The target was a DUF4268 domain-containing protein from Alphaproteobacteria: MTDDLQRYLQVFAQKATAAGLPVRNPGSNWVPLTPLARGSHVSLSVARNQIQVNLNNDDDADRTKFELLHADRAAVEKEVGEGLTWEKKDGRKKTSVRATMDAGYGDREWDAQHEWALRMISRFQRSFGTRLG

The starting design was a helical minibinder of 64 residues: SEAAWDLFLQLIVEAGNDEEDFREDTAGMSEAEARALLRRIARRQGVPDEEADAAFDEFWRELQ

Predicted starting complex, target first:
Amino acid sequence: MTDDLQRYLQVFAQKATAAGLPVRNPGSNWVPLTPLARGSHVSLSVARNQIQVNLNNDDDADRTKFELLHADRAAVEKEVGEGLTWEKKDGRKKTSVRATMDAGYGDREWDAQHEWALRMISRFQRSFGTRLG
Amino acid sequence: SEAAWDLFLQLIVEAGNDEEDFREDTAGMSEAEARALLRRIARRQGVPDEEADAAFDEFWRELQ
């Protein structure tokens, strides 16, 4: 793990905690939140030139959660404020919905990235929490 | 190296994964199978096998 990535995640986790978000212990390049429903949680994933906010449905082998959310895709994207990536991966029980920013720990605008991530996480928690909860 | 680790993270995040996802996907795979997976991910992003191998070696060492 690079020093920059470690600092990036540490600063983000501090900001998220101060904002009252239920963050859990960071991984090597990601920060998970406490599940918003059984088997579903939001996370931030970070690379040198890209960050992602993900809804992770870890228990979605029959795709029930994914299809429920995707049926309301237009409303979800309106509530979140941007188009999202909707992903089912063959052979995996996990499905995901994702927002992406084309900046990461290799860029200078960490504050802007953290602010985007906090906003997007909040929107994900609200939009998906009301539907899955 | 730091550059190889940066590349590993970029490859998997671009593919929609964090490190935990990749570790889960490769659980139960041989080293050769897991390497082939990362090479496939890298090729979709225009990254040559030699660089993907360097990134994979960094991940695999950390896993040990």

The site consisted mostly of strands and loops. Along the binder's first helix, D6 met the target's R48 and Y105, while L9, Q10 and V13 lay against a patch around the target's N29, A47 and Q52. The following loop and second helix reached the target's S28, N29 and W30 and its basic residues K89, R92 and K94. All structures and outcomes described here came from computation, not from experiment.

The starting design served as the first lead. The first replacement was G to E at position 16, a loop glycine that only grazed the target's Q52, E87, K89 and R98. Predicted binding went down, and no reliable pose emerged. The loop may have needed glycine's flexibility, or lacked room for a side chain.

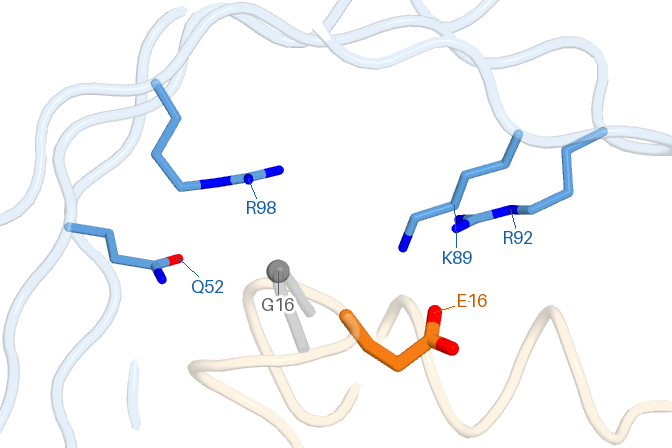
G to E at position 16, laid onto the earlier pose, with the old residue gray, the new one orange and target residues Q52, K89, R92 and R98 blue. These views use one predicted model apiece and draw its polar contacts as dashes; the discussion ignores those that don't recur across predictions.

The second design combined L to I at position 9 with D to E at positions 21 and 25. L9 had rested on the target's N29, both aspartates had formed salt bridges with its R92, and D21 also with its K94. Scoring placed the design below the current lead. It could not be positioned with confidence, so contacts offered no explanation.

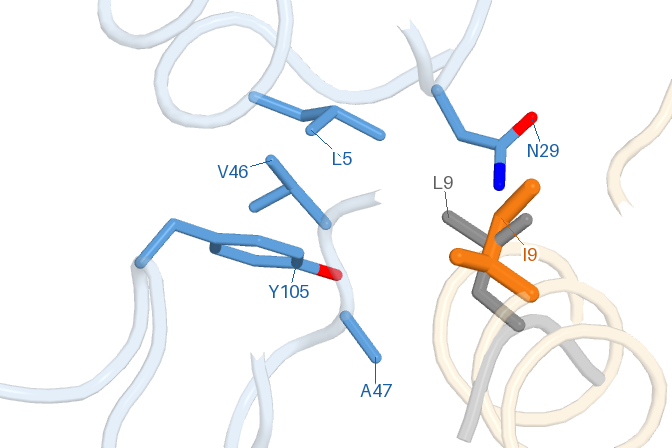
L to I at position 9, with target residues L5, N29, V46, A47 and Y105.

Next came V to L at position 13, D to A at position 21 and E to N at position 62. V13 had packed against the target's A47, Q50 and Q52, D21 had paired with its R92 and K94, and E62 had no steady partner. The binder was predicted to be less sticky, and its pose was uncertain. Crowding at position 13 or the missing charge at 21 could each have contributed.

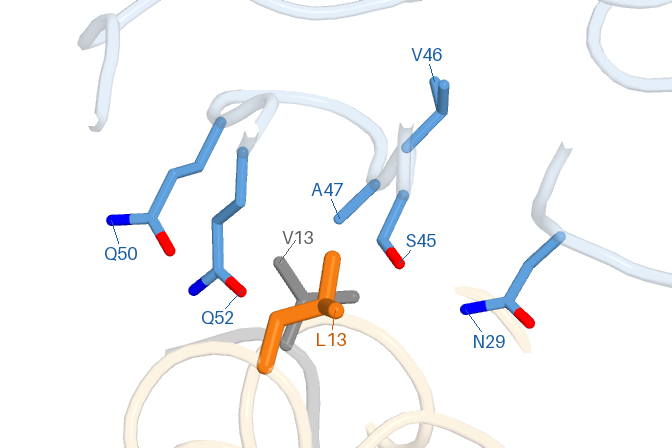
V to L at position 13, with target residues S45, A47, Q50 and Q52.

D to M at position 6 replaced a residue that made a salt bridge with the target's R48 and a hydrogen bond to its Y105. Modelled binding fell relative to the current lead, leaving no dependable pose. Methionine could supply neither interaction, which suggested that hydrophobic bulk was a poor substitute for the carboxylate.

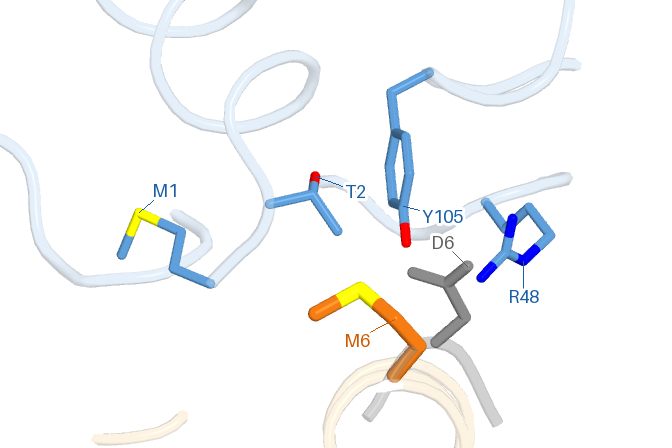
D to M at position 6, with target residues M1, T2, R48 and Y105.

The fifth design carried E to R at position 14, E to V at position 19 and D to E at position 25. The old residues had bonded to the target's Q50, S28 and R92, respectively. The calculation put it about level with the current lead, which was kept. R14 only brushed the target, V19 packed against the target's S28 and N29 while keeping a backbone hydrogen bond to N29, and E25 preserved the salt bridge. Elsewhere, L9 reached the target's Y105 and E20 bonded to its S28. Gains and losses may have cancelled.

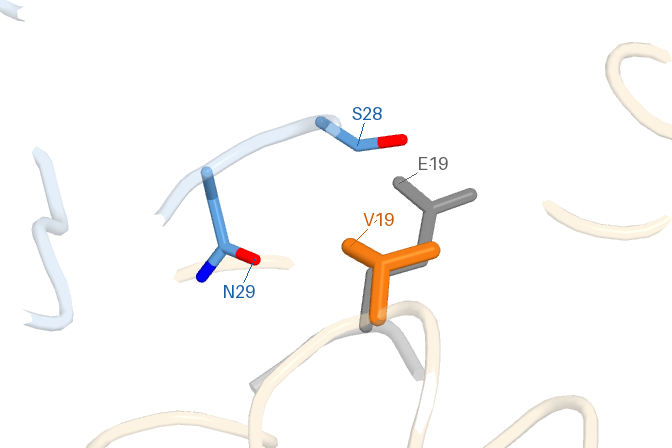
E to V at position 19, with target residues S28 and N29.

D to S at position 18 altered a loop residue that lay against the target's W30. This made the binder less sticky in the prediction, with no trustworthy pose. Serine was perhaps too short to maintain the packing against the indole ring.

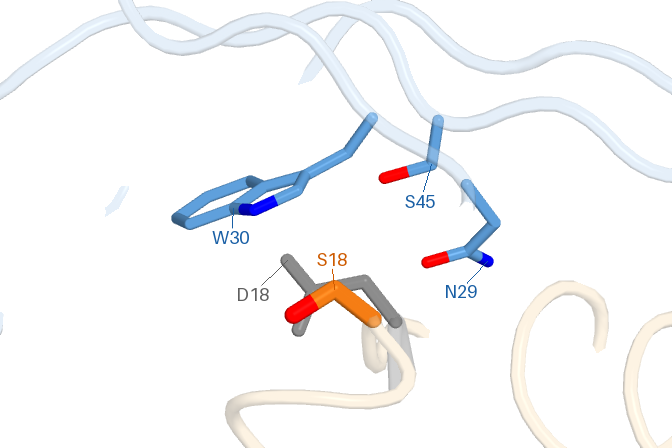
D to S at position 18, with target residues N29, W30 and S45.

D to N at position 18 altered the same contact with the target's W30. Predicted binding rose greatly, and this design became the current lead. N18 still packed against W30, so the contact alone did not explain the gain. Asparagine has nearly the shape of aspartate without the charge, and it probably cost less to withdraw from water beside an aromatic ring.

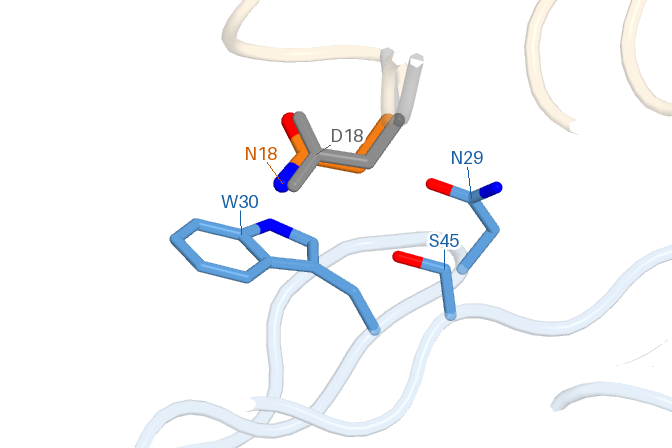
D to N at position 18, with target residues N29, W30 and S45.

On that background came D to E at position 21 and E to R at position 62. In the current lead, D21 paired only with the target's K94, and E62 made no lasting contact. The design scored higher, and both replacements were carried forward. E21 bridged the target's R92 and K94, despite lying near its like-charged D58, while R62 grazed its T2. Nearby, E20 traded packing on the target's W30 for contacts with its G27 and S28 backbone, and E14 lost its hydrogen bond. Glutamate's longer reach may have helped, although the two replacements were not separated.

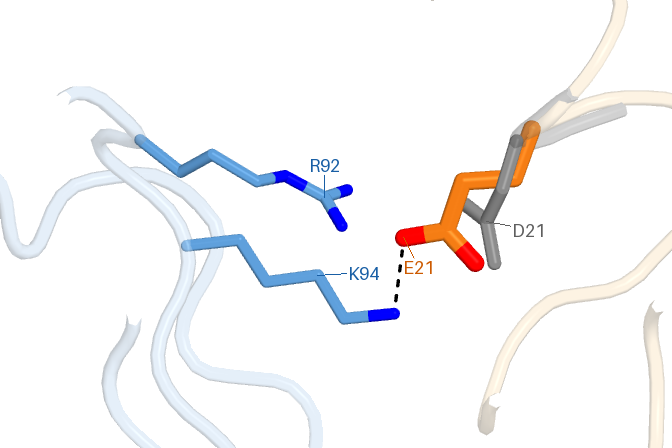
D to E at position 21, with target residues R92 and K94.

The ninth design combined L to Q at position 9, V to L at position 13 and N to T at position 17. L9 had touched the target's N29, V13 its S45, A47 and Q52, and N17 had skimmed its S45 and R92. The binder was predicted to be far less sticky, and no convincing pose was found. Added polarity at position 9 and added bulk at 13 may have disturbed the first helix's packing face.

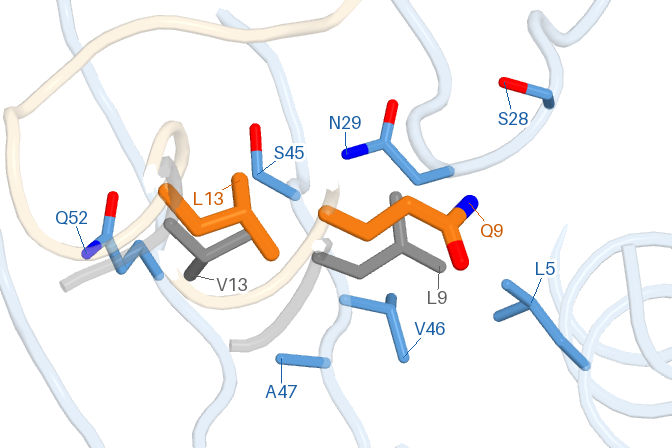
V to L at position 13 and L to Q at position 9, with target residues N29, S45, A47 and Q52.

Another design made three replacements: E to D at position 14, E to D at position 21 and R to Y at position 62. E21 had bridged the target's R92 and K94, whereas E14 lightly touched its Q50 and Q52, and R62 its T2. Computed binding dropped sharply. D14 hydrogen-bonded to the target's Q50 and Y62 brushed its S28, but D21 reached only K94, and E20 lost its contacts with the target's G27 and S28 backbone. This fitted a preference for the longer acid at position 21, without isolating it.

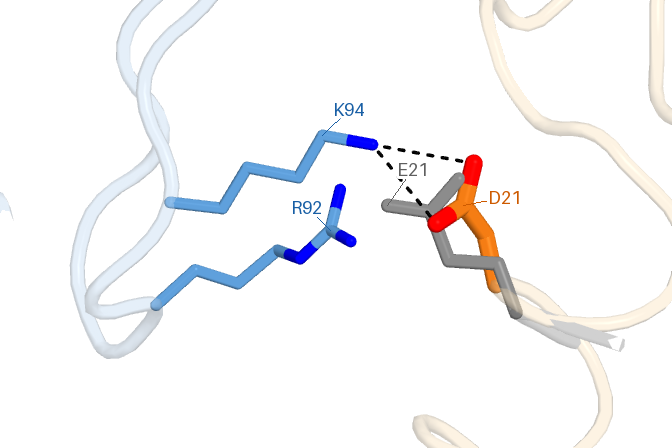
E to D at position 21, with target residues R92 and K94.

Q to W at position 10 was then combined with V to N at position 13 and E to D at position 21. Q10 had contacted the target's A47 and N49, V13 its S45, A47 and Q52, and E21 its R92 and K94. Scoring placed the design far below the current lead. The binder took a different pose, with W10 and N13 against the target's W30 and D21 against its R92 and K93. The altered helix probably no longer fitted its original patch.

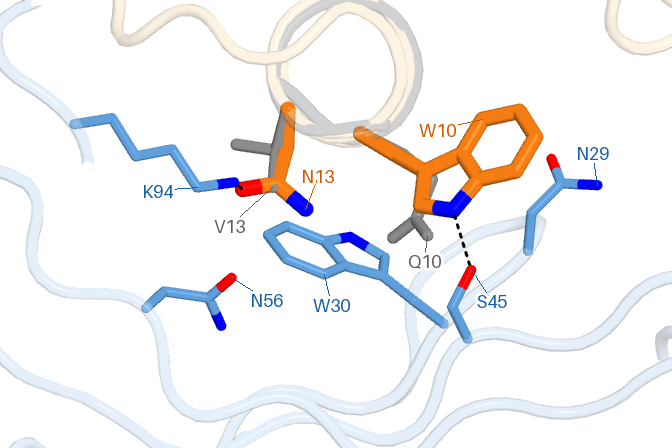
V to N at position 13 and Q to W at position 10, with the old binder laid onto the new pose beside target residues N29, W30, S45, N56 and K94.

The twelfth design paired N to W at position 18 with E to Y at position 21. N18 had lain on the target's W30, and E21 had engaged its R92 and K94. The model made this binder much less sticky and could not place it reliably. Tryptophan may have been too large for the loop position, and tyrosine could not have kept the salt bridges.

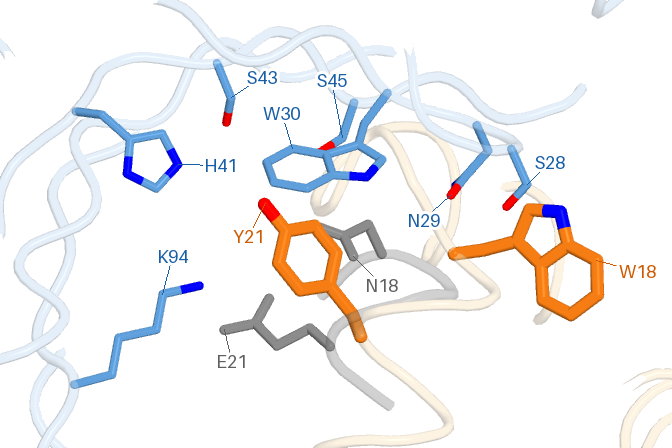
E to Y at position 21 and N to W at position 18, laid onto the earlier pose, with target residues W30, H41, S43, S45 and K94.

D to L at position 6 came with V to S at position 13. D6 had contacted the target's R48 and Y105, and V13 the patch around its A47. Predicted binding went far down, with no secure pose. Plausible causes were the loss of hydrogen bonding at position 6 and of nonpolar packing at 13.

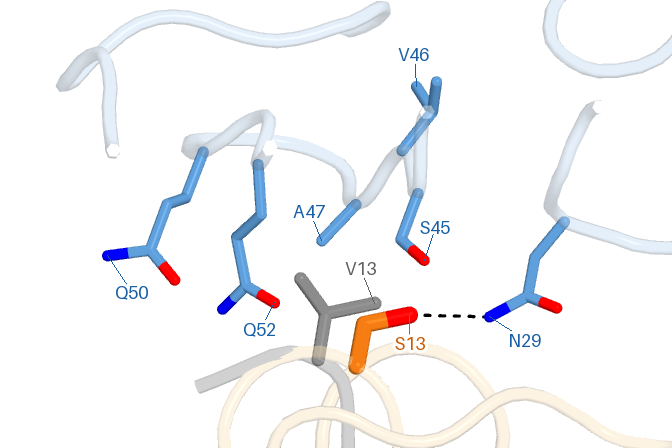
V to S at position 13, with target residues S45, A47, Q50 and Q52.

The next design replaced three glutamates: E to H at position 2, E to S at position 14 and E to T at position 20. E2 had rested on the target's M1, E14 had grazed its Q50 and Q52, and E20 had touched its G27 and hydrogen-bonded to its S28 and W30. The design scored about level with the current lead and was not adopted. H2 had no stable contact, S14 bonded to the target's Q50, and T20 both packed against and bonded to W30. These contacts may have offset those lost.

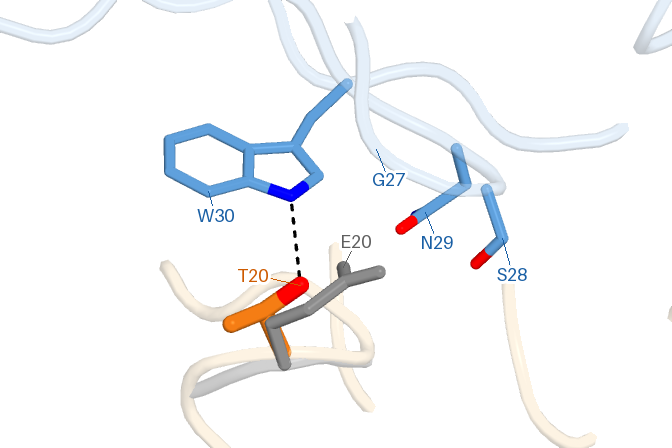
E to T at position 20, with target residues G27, S28, N29 and W30.

The fifteenth design carried E to Q at position 2 and E to V at positions 14 and 19. E2 had touched the target's M1, E14 had skimmed its Q50 and Q52, and E19 had bonded to its S28 and N29. The binder was predicted to be stickier and became the current lead. Q2 added packing and hydrogen bonds to the target's T2, V14 remained marginal, and V19 packed against S28 and N29, keeping its backbone bond. L9 also reached the target's Y105. Closer packing and less negative charge may both have helped, but no replacement could be credited alone, and V19 had earlier appeared in a design that only drew level.

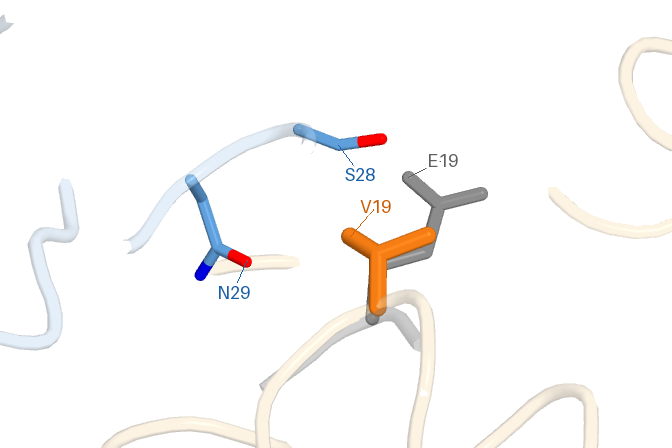
E to V at position 19, with target residues S28 and N29.

Then came Q to E at position 2, Q to D at position 10 and D to E at position 25. Q2 had engaged the target's M1 and T2, Q10 its A47 and N49, and D25 its R92. Predicted binding was roughly flat, and the current lead stayed. E2 lost the bonds to T2, D10 hydrogen-bonded to the target's backbone at R48 and N49 and to the N49 side chain, and E25 kept the salt bridge. A gain at position 10 may have balanced a loss at 2.

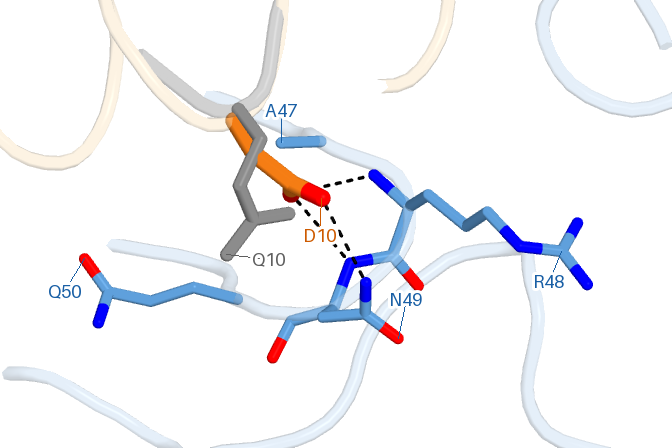
Q to D at position 10, with target residues A47, R48, N49 and Q50.

Q to T at position 10 was paired with E to G at position 20. Q10 had packed against the target's A47 and N49 and bonded to the N49 backbone, while E20 had engaged its G27, S28 and W30. Scoring put the design far below the current lead. T10 scarcely reached the target's A47 and R48, and G20 made no steady contact. The loss of hydrogen bonds at both positions was the likely cause, and glycine may also have loosened the second helix.

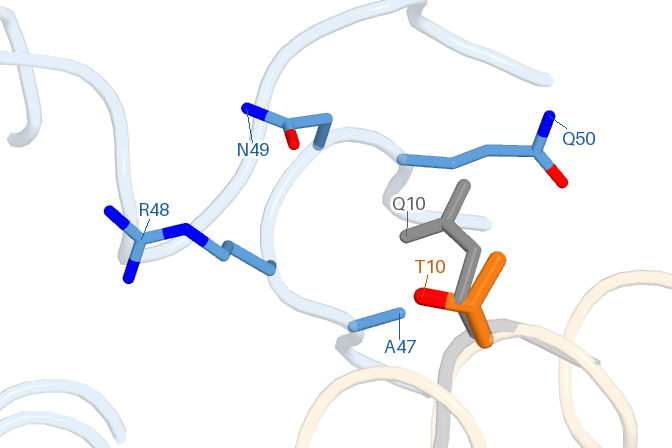
Q to T at position 10, with target residues A47, R48, N49 and Q50.

The best design overall was the fifteenth: SQAAWDLFLQLIVVAGNNVEEFREDTAGMSEAEARALLRRIARRQGVPDEEADAAFDEFWRRLQ

It differed from the start in carrying Q2, V14, N18, V19, E21 and R62. Its predicted binding was far better, and its interface was modelled with confidence.

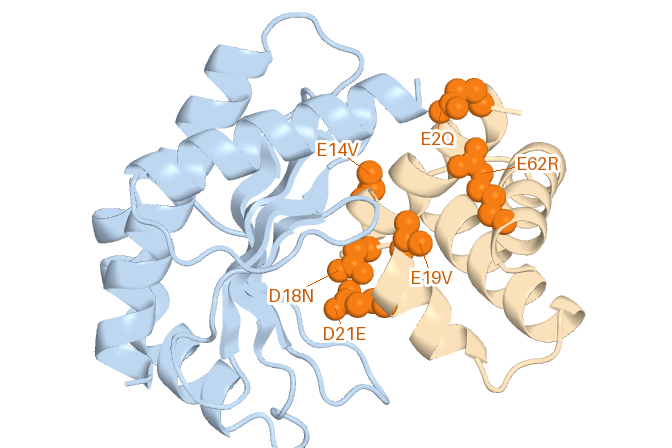
The final complex, with the target pale blue, the binder pale orange and the side chains that differ from the start as orange spheres.

The predictions favored, most clearly, a neutral amide at binder position 18 against the target's W30, along with glycine at 16 in the same loop and aspartate at 6 beside the target's R48 and Y105. Single replacements supported these choices. Combined replacements pointed less directly to leucine at 9 and valine at 13 for packing, and to glutamine or aspartate at 10 for bonding to the target's N49 backbone. On the second helix, they favored a hydrogen-bonding side chain at 20 near the target's S28 and W30, glutamate at 21 for its K94, and either acid at 25 for its R92. Glutamine at 2 and valine at 19 suited the best design, while position 14 accepted varied side chains. The predictions disfavored designs that removed the acids at 6 or 21, changed the size or polarity of V13, put tryptophan at 10 or 18, or stripped the side chain from position 20.